Client: The target is an Lcl C-terminal domain-containing protein from Campylobacterales.

Target sequence: MKLLVFLLIASSLFASSFERNHRLNVVVDKKNHLMWQDDISVIKVKKTHEQVPIYCQNLRHAGFSNWRVPNIEEYKLIVDKKNELNYINRAFKYNVPDGYWANKAHWRTLWYYADYMHFISGTAYFDSRHKKKYIRCVRDIK

Starting minibinder: HLSRKELKKLLEESVGKGRELYNKYGLDAAKEIRELAKKSEAILVQIGTINAKAVARWVKRKLDEGDDGDLNEILNVLEDYIKDN

This is the structural model for those sequences.
Amino acid sequence: MKLLVFLLIASSLFASSFERNHRLNVVVDKKNHLMWQDDISVIKVKKTHEQVPIYCQNLRHAGFSNWRVPNIEEYKLIVDKKNELNYINRAFKYNVPDGYWANKAHWRTLWYYADYMHFISGTAYFDSRHKKKYIRCVRDIK
Amino acid sequence: HLSRKELKKLLEESVGKGRELYNKYGLDAAKEIRELAKKSEAILVQIGTINAKAVARWVKRKLDEGDDGDLNEILNVLEDYIKDN
């Protein structure tokens, strides 16, 4: 059917909600209205959880300034355990398959612990906020 | 040689001992927990699946970095490997 051919061509748009802009070093997720940082900083920068919101707030990348720390559910969108090279959606160019800080700190632990995503397991954990971990900033788009 | 089922059982025992020591003694048992993590890495290499090798490489890198503060994370990742595989 002609629709199947058009769906396959348009389904590079539907089969992947993620599209990398190689010039700007970002990955756009139109379905979820997110733009992800995807430059070399993602594999070089490690921060404590206290430093991470400030890092994203101060980030000027791809001509934007409204970067923030992802939550765990947003990280789950980009984890891909089938990508054996780096455990992230194949649209992404940069990832160390390790732990990445998410935004939530736990008040019940008197703010000593915060959530992070580990890309190999695809599972969220928590750790001392004083530990340095990777950070990938994200921004909301329309 | 050992079957995948036998290797998984050895991994469960090694990781289980490491978790028990961590829960009981914390970082006072860091040396013994590190040895159990090294044993677990070697078992994962023998299992030899793609995911087992990836976990093994990551564990080896974390152990080589020498930060005892990472031991709980190492145990978490090993435990989730066992649960998922």

Consultant: All structures and outcomes here are model predictions, and none has been tested experimentally.

Client: The first design changes binder Asp70 to Trp and Asp84 to Ser, both in helix 4. These aspartates form salt bridges with target Lys131 and Lys81, respectively. Is the pair favourable or unfavourable for binding?

Consultant: Strongly unfavourable, by prediction, and no reliable binding pose emerges. Removing two charge pairs is the likely cause, though neither replacement can be blamed individually. The starting design remains the current lead.

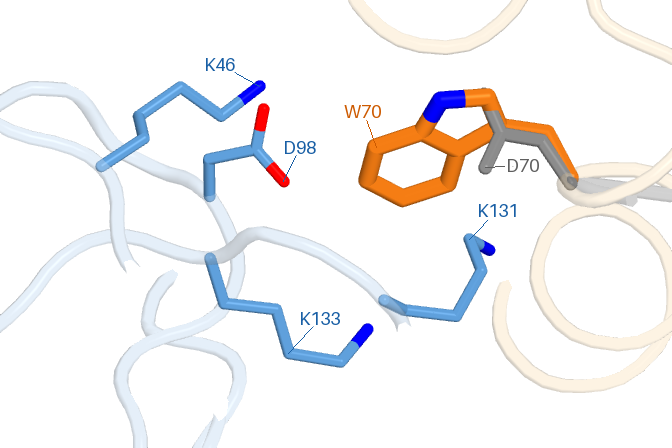
Asp70 to Trp, overlaid on the earlier pose, with the old side chain gray, the new one orange, and target Lys46, Asp98, Lys131 and Lys133 blue. Dashes in these pictures mark polar contacts in a single prediction; the discussion ignores those that don't recur across predictions.

Client: Binder Asn85 sits in the terminal loop, with no lasting target contact. Would Asn85 to His disrupt binding?

Consultant: No, it is predicted to enhance binding, and this becomes the current lead. The histidine makes no lasting contact either, but binder Asp80 gains a hydrogen bond to target Thr123. Any benefit is presumably indirect.

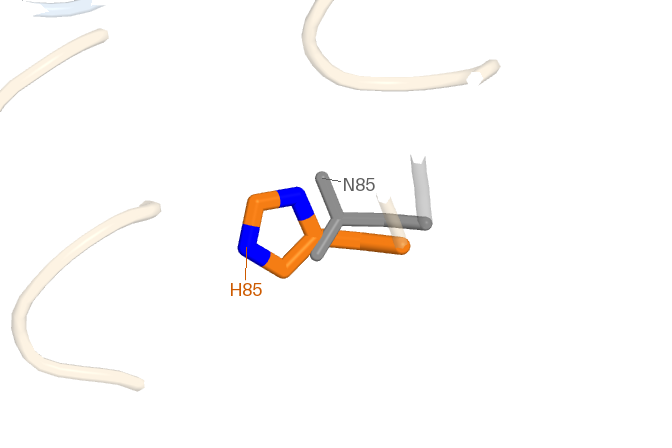
Asn85 to His, with no target residue close enough to be drawn.

Client: Binder Asn51, in helix 3, hydrogen-bonds to target Tyr87. Would the Asn51 to Gln variant outcompete the current lead?

Consultant: No, it is predicted to lose. Glutamine only grazes target Lys81 and Tyr87. Its extra methylene probably carries the amide out of position for the hydrogen bond.

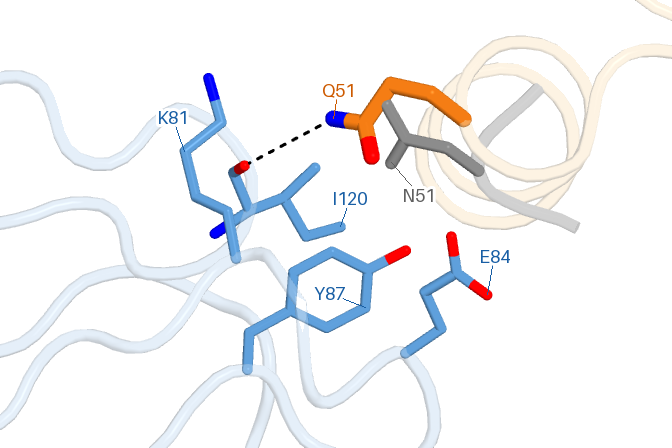
Asn51 to Gln, with target Lys81, Glu84, Tyr87 and Ile120.

Client: Next door, binder Ile50 rests against target Glu84. Is Ile50 to Leu favourable or unfavourable?

Consultant: Favourable in the model, so Leu50 joins His85 in the current lead. It rests against the same glutamate, so the contacts don't explain the gain. Leucine generally suits a helix better than beta-branched isoleucine, which may contribute.

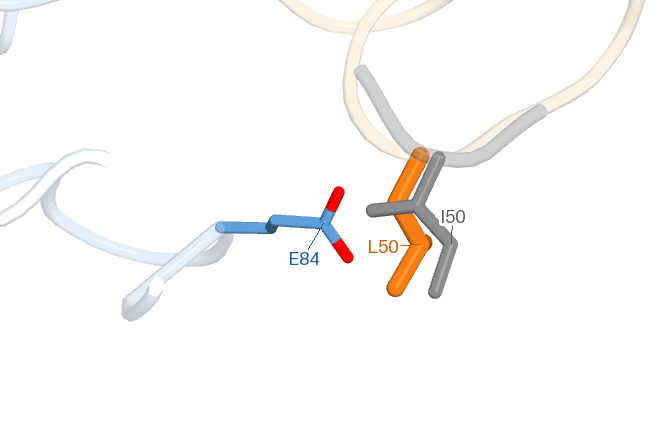
Ile50 to Leu, with target Glu84.

Client: Would Asn51 to Leu together with Asp84 to Glu disrupt binding? The original binder residues supply the hydrogen bond to target Tyr87 and the salt bridge to target Lys81.

Consultant: Yes, predicted binding is badly disrupted. The new glutamate keeps the salt bridge, while leucine lies against Tyr87 but cannot hydrogen-bond to it. That lost bond is a reasonable suspect, although the longer acid could also cost something.

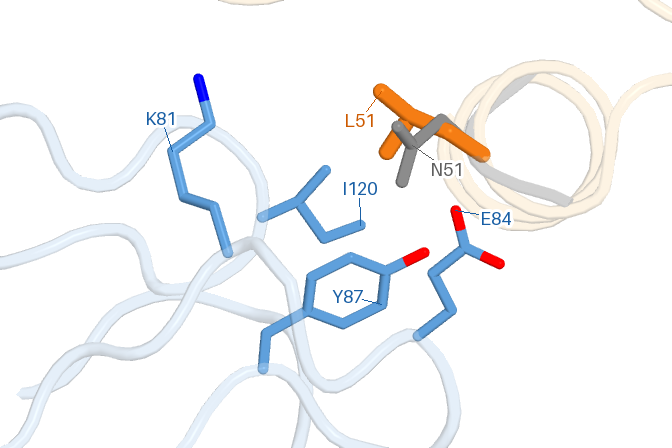
Asn51 to Leu, with target Lys81, Glu84, Tyr87 and Ile120.

Client: In the current lead, binder Lys62 on helix 3 sits near another positive charge, target Lys46. Would Lys62 to Leu outcompete the lead?

Consultant: No, it is expected to lose by a wide margin, and the model finds no convincing pose. Lys62 forms a salt bridge with target Asp98 in the starting design, so a positive charge near that acid may be worth more than any relief from repulsion.

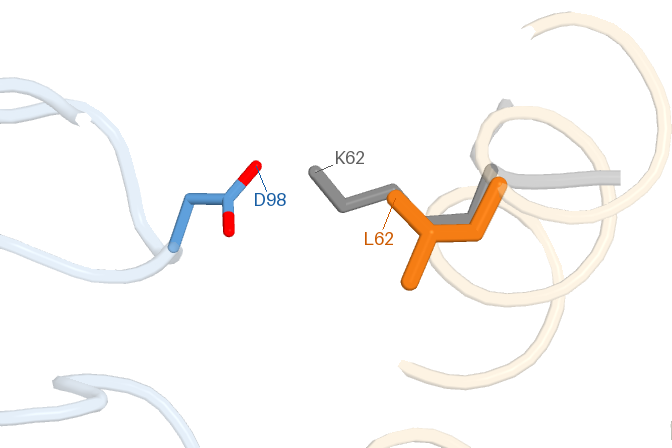
Lys62 to Leu, with target Asp98.

Client: Another design combines Ala54 to Ser with Lys62 to Gln. Binder Ala54, also in helix 3, nestles against target Tyr87, and Lys62 is near target Lys46. Favourable or unfavourable?

Consultant: The prediction is unfavourable. Serine still meets Tyr87, while glutamine just brushes target Asp98. Losing the positive charge may again matter, but so may placing a polar hydroxyl against the ring; the two effects can't be separated.

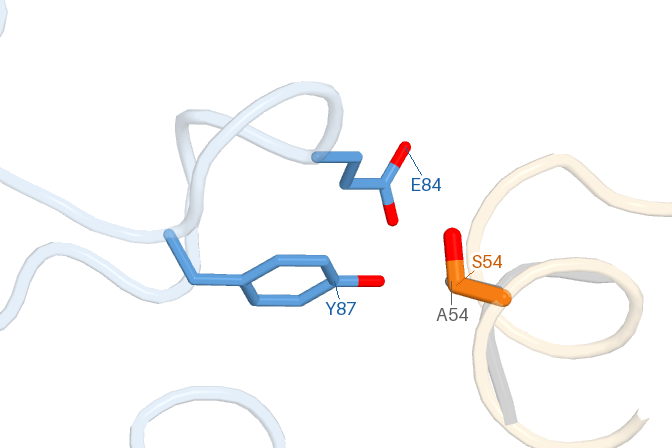
Ala54 to Ser, with target Glu84 and Tyr87.

Client: Binder Glu73, in helix 4, lies against target Tyr116 and hydrogen-bonds to it. It also forms a salt bridge with target Lys133, close to the like charges of target Asp98 and Asp127. Would Glu73 to Asp disrupt binding?

Consultant: Yes, severely, according to the model, which cannot place the binder with confidence. The charge is unchanged, so reach probably matters: aspartate is one methylene shorter and may fall short of those partners.

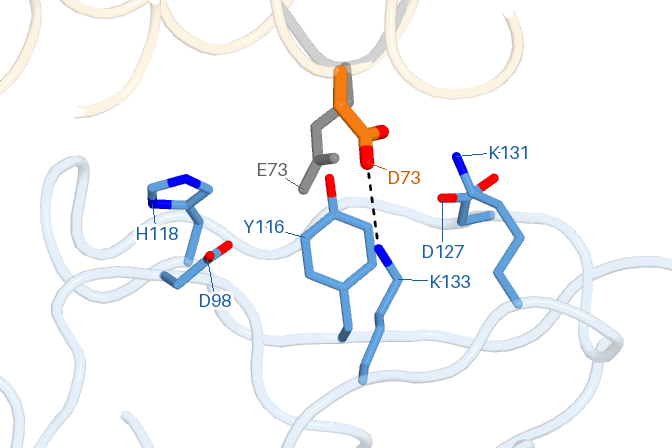
Glu73 to Asp, with target Asp98, Tyr116, His118, Asp127, Lys131 and Lys133.

Client: Back to binder Asn51 and its hydrogen bond with target Tyr87. Would Asn51 to Lys outcompete the current lead?

Consultant: No, it would plausibly lose, going by the prediction. Lysine stretches along target Tyr87 and Ile120 and hydrogen-bonds to the Ile120 backbone. Those additions apparently don't repay the missing hydrogen bond to Tyr87.

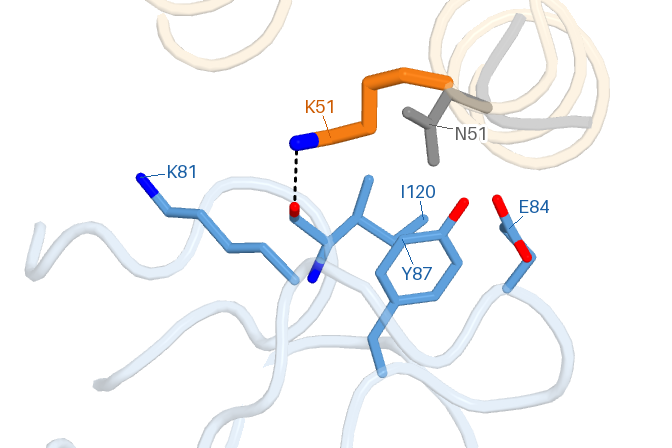
Asn51 to Lys, with target Lys81, Glu84, Tyr87 and Ile120.

Client: Binder Val55, in helix 3, makes only glancing contact with target Ile120. Is Val55 to Gln favourable or unfavourable?

Consultant: It is computed to be very unfavourable. Glutamine makes fuller contact with Ile120, but binder Asp80 loses its hydrogen bond to target Thr123. A longer, polar side chain may be a poor neighbour for that hydrophobic residue and nudge the binder out of position.

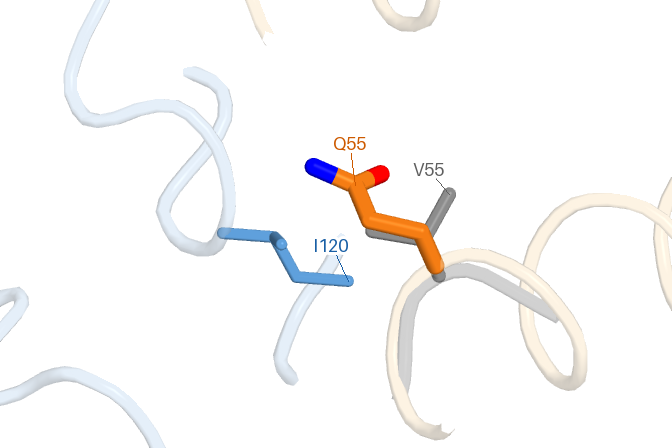
Val55 to Gln, with target Ile120.

Client: Would Leu50 to Phe plus Asn51 to Trp disrupt binding? At present, binder Leu50 leans on target Glu84, and Asn51 hydrogen-bonds to target Tyr87.

Consultant: Yes, the predicted disruption is large, with no dependable pose. Two adjacent aromatics may crowd this target loop, and the asparagine's hydrogen bond is given up too. Either replacement could be responsible.

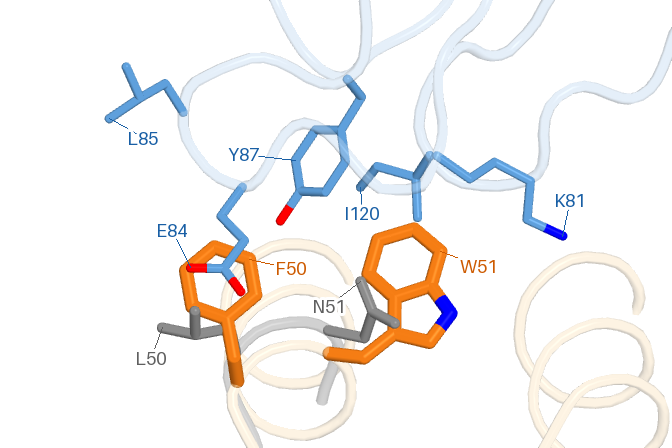
Asn51 to Trp and Leu50 to Phe, with target Lys81, Glu84, Leu85, Tyr87 and Ile120.

Client: Binder Arg61, in helix 3, forms a salt bridge with target Asp98. Would Arg61 to Lys outcompete the current lead?

Consultant: Plausibly not; they look evenly matched in the model, so the lead keeps arginine. Lysine preserves the salt bridge, and binder Lys62 no longer sits close to target Lys46. Either positive side chain seems adequate here.

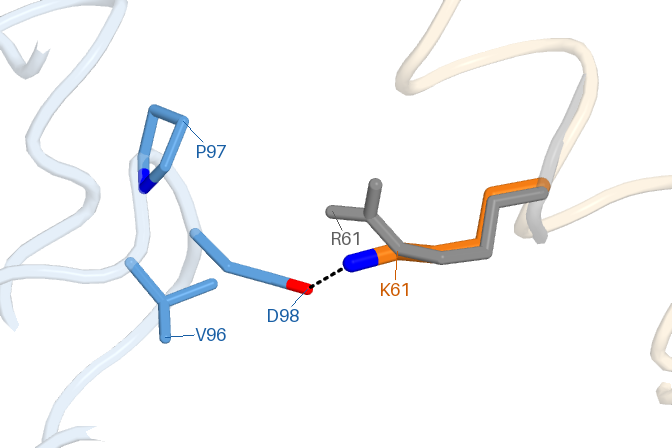
Arg61 to Lys, with target Val96, Pro97 and Asp98.

Client: Consider Glu73 to His with Asp80 to Thr. Binder Glu73 engages target Tyr116 and Lys133, while Asp80, further along helix 4, lies against target Thr123 and Tyr125 and hydrogen-bonds to both. Favourable or unfavourable?

Consultant: Highly unfavourable in the prediction, which gives no trustworthy pose. Both carboxylates facing the target's strands are gone, probably taking several polar contacts with them. How the cost divides between them is unknown.

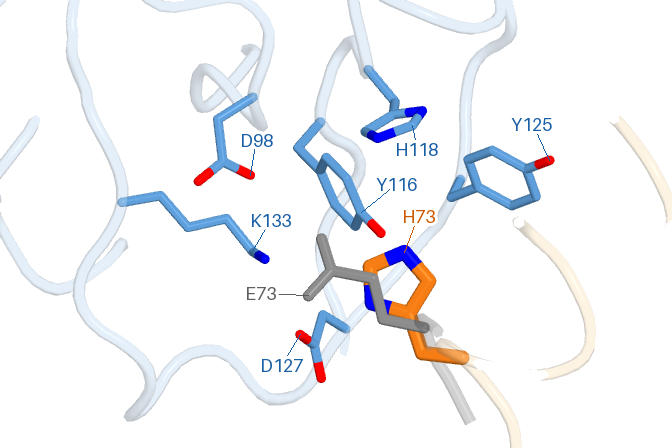
Glu73 to His, with target Asp98, Tyr116, His118, Tyr125, Asp127 and Lys133.

Client: Would Glu73 to Tyr alone disrupt binding, given that this binder glutamate touches target Tyr116 and pairs with target Lys133?

Consultant: Yes, modelled binding suffers greatly, and again no pose is credible. Tyrosine cannot form the salt bridge, and its ring may be too bulky for the space.

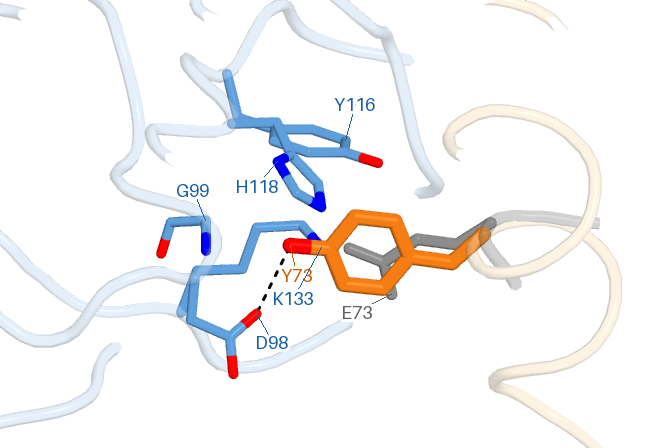
Glu73 to Tyr, with target Asp98, Gly99, Tyr116, His118 and Lys133.

Client: Glu73 to Gln keeps the length but removes the charge that pairs with target Lys133 and sits near target Asp98 and Asp127. Would it outcompete the current lead?

Consultant: No, it is predicted to fall far behind. Glutamine retains the packing and hydrogen bond with target Tyr116, but the salt bridge goes. Binder Asp80 also loses its bond to target Thr123, and binder Lys62 is no longer near target Lys46. Taken with the aspartate result, this suggests position 73 needs both glutamate's charge and its reach.

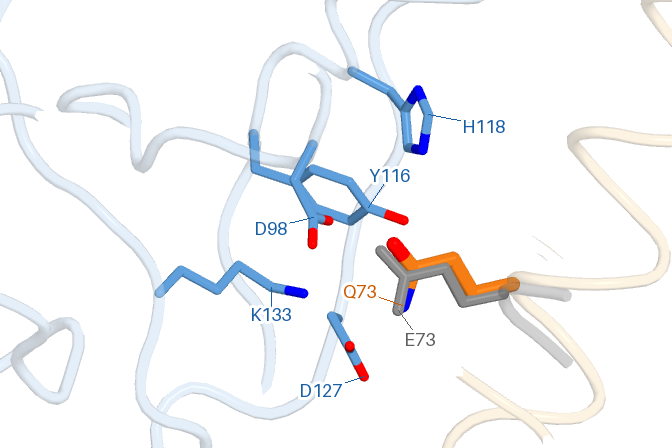
Glu73 to Gln, with target Asp98, Tyr116, His118, Asp127 and Lys133.

Client: Binder Asn76, in helix 4, sits against target Tyr125. Is Asn76 to Phe favourable or unfavourable?

Consultant: Strongly unfavourable, as modelled, and the binder's placement becomes uncertain. Aromatic rings often pack well together, but there may be too little room here between the helix and Tyr125.

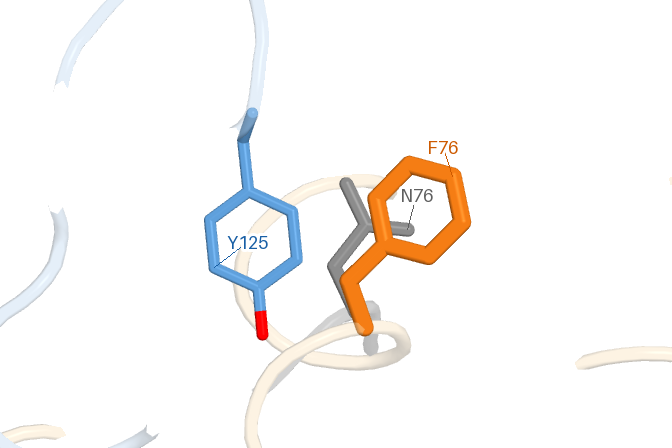
Asn76 to Phe, with target Tyr125.

Client: Binder Asp70 makes the salt bridge to target Lys131. Would Asp70 to Glu disrupt binding?

Consultant: Yes, a large loss is predicted. Glutamate hardly contacts Lys131, and the salt bridge disappears. The longer side chain probably misplaces the charge, so the two acids appear no more interchangeable here than at position 73.

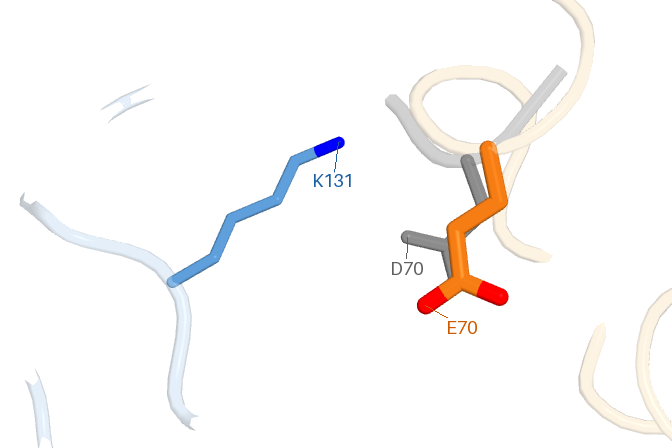
Asp70 to Glu, with target Lys131.

Client: Take Ser40 to Met together with Asn51 to Arg. Binder Ser40, in helix 2, has no persistent target contact, and Asn51 hydrogen-bonds to target Tyr87. Would this variant outcompete the current lead?

Consultant: Yes, it is predicted to win, and both replacements are carried forward. Met40 stays off the interface. Arg51 lies along Tyr87 and hydrogen-bonds to both it and the backbone of target Ile120, combining what asparagine and lysine each offered.

Elsewhere, binder Glu73 gains a hydrogen bond to target His118, and binder Val77 now meets Ile120. Packing is lost between binder Leu50 and target Glu84, binder Ala54 and target Tyr87, and binder Trp58 and target Asp98. Arginine is an appealing explanation, but it never appears without Met40, so the credit belongs to the pair.

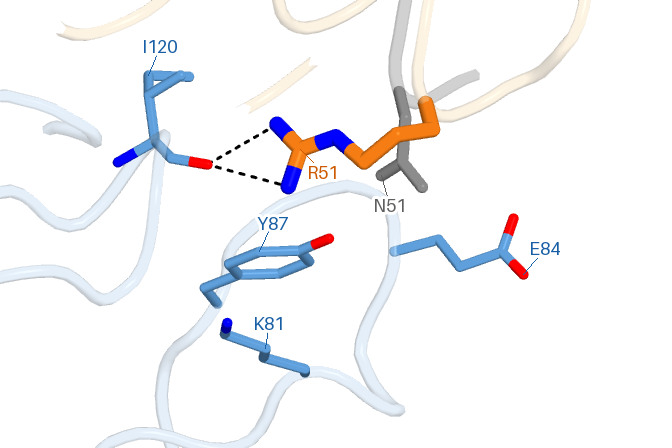
Asn51 to Arg, with target Lys81, Glu84, Tyr87 and Ile120.

Client: Which design is best overall?

Consultant: That one, carrying Ser40 to Met, Ile50 to Leu, Asn51 to Arg and Asn85 to His. It is predicted to bind far better than the starting design, with a confidently modelled interface.

Final sequence: HLSRKELKKLLEESVGKGRELYNKYGLDAAKEIRELAKKMEAILVQIGTLRAKAVARWVKRKLDEGDDGDLNEILNVLEDYIKDH

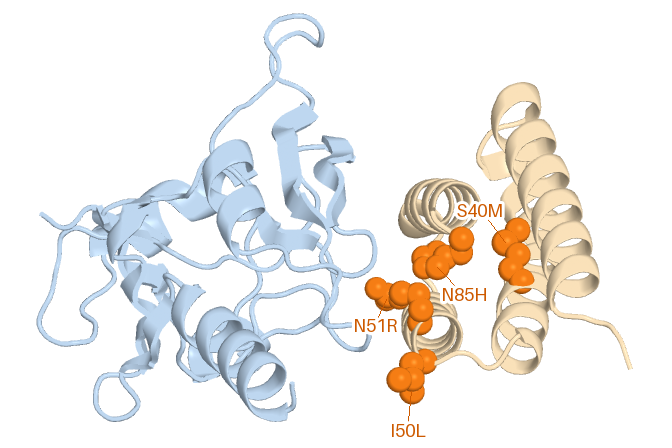
The whole final complex, with the target pale blue, the binder pale orange, and side chains that differ from the start as orange spheres.

Client: So what does this target want from a binder?

Consultant: The predictions favour a compact hydrophobic contact surrounded by well-placed polar groups. Binder Trp58 and Val77 cover target His118 and Ile120, with Trp58 also hydrogen-bonding to target Asp98 and Val77 reaching target Tyr125. Neither was varied, so their importance is inferred from the structure.

On binder helix 3, the predictions favour a side chain at 51 that hydrogen-bonds to target Tyr87, with arginine, alongside Met40, in the best design. They also favour leucine over isoleucine at 50, valine over glutamine at 55, and lysine at 62 near target Asp98. Arginine and lysine look equivalent at 61.

On helix 4, they favour acids of the right length: aspartate at 70 for target Lys131, and glutamate at 73, which meets target Tyr116 and Lys133 in earlier leads and His118 in the final design. Binder Asp80 bonds to target Tyr125 and Asp84 pairs with target Lys81, though neither was replaced alone.

The predictions argue against neutralising or resizing the acids at 70 and 73, putting leucine at 62, or introducing large aromatics at 73, at 76, or at 50 and 51 together. Extra contact alone does not reliably improve predicted binding, especially when it costs an existing hydrogen bond.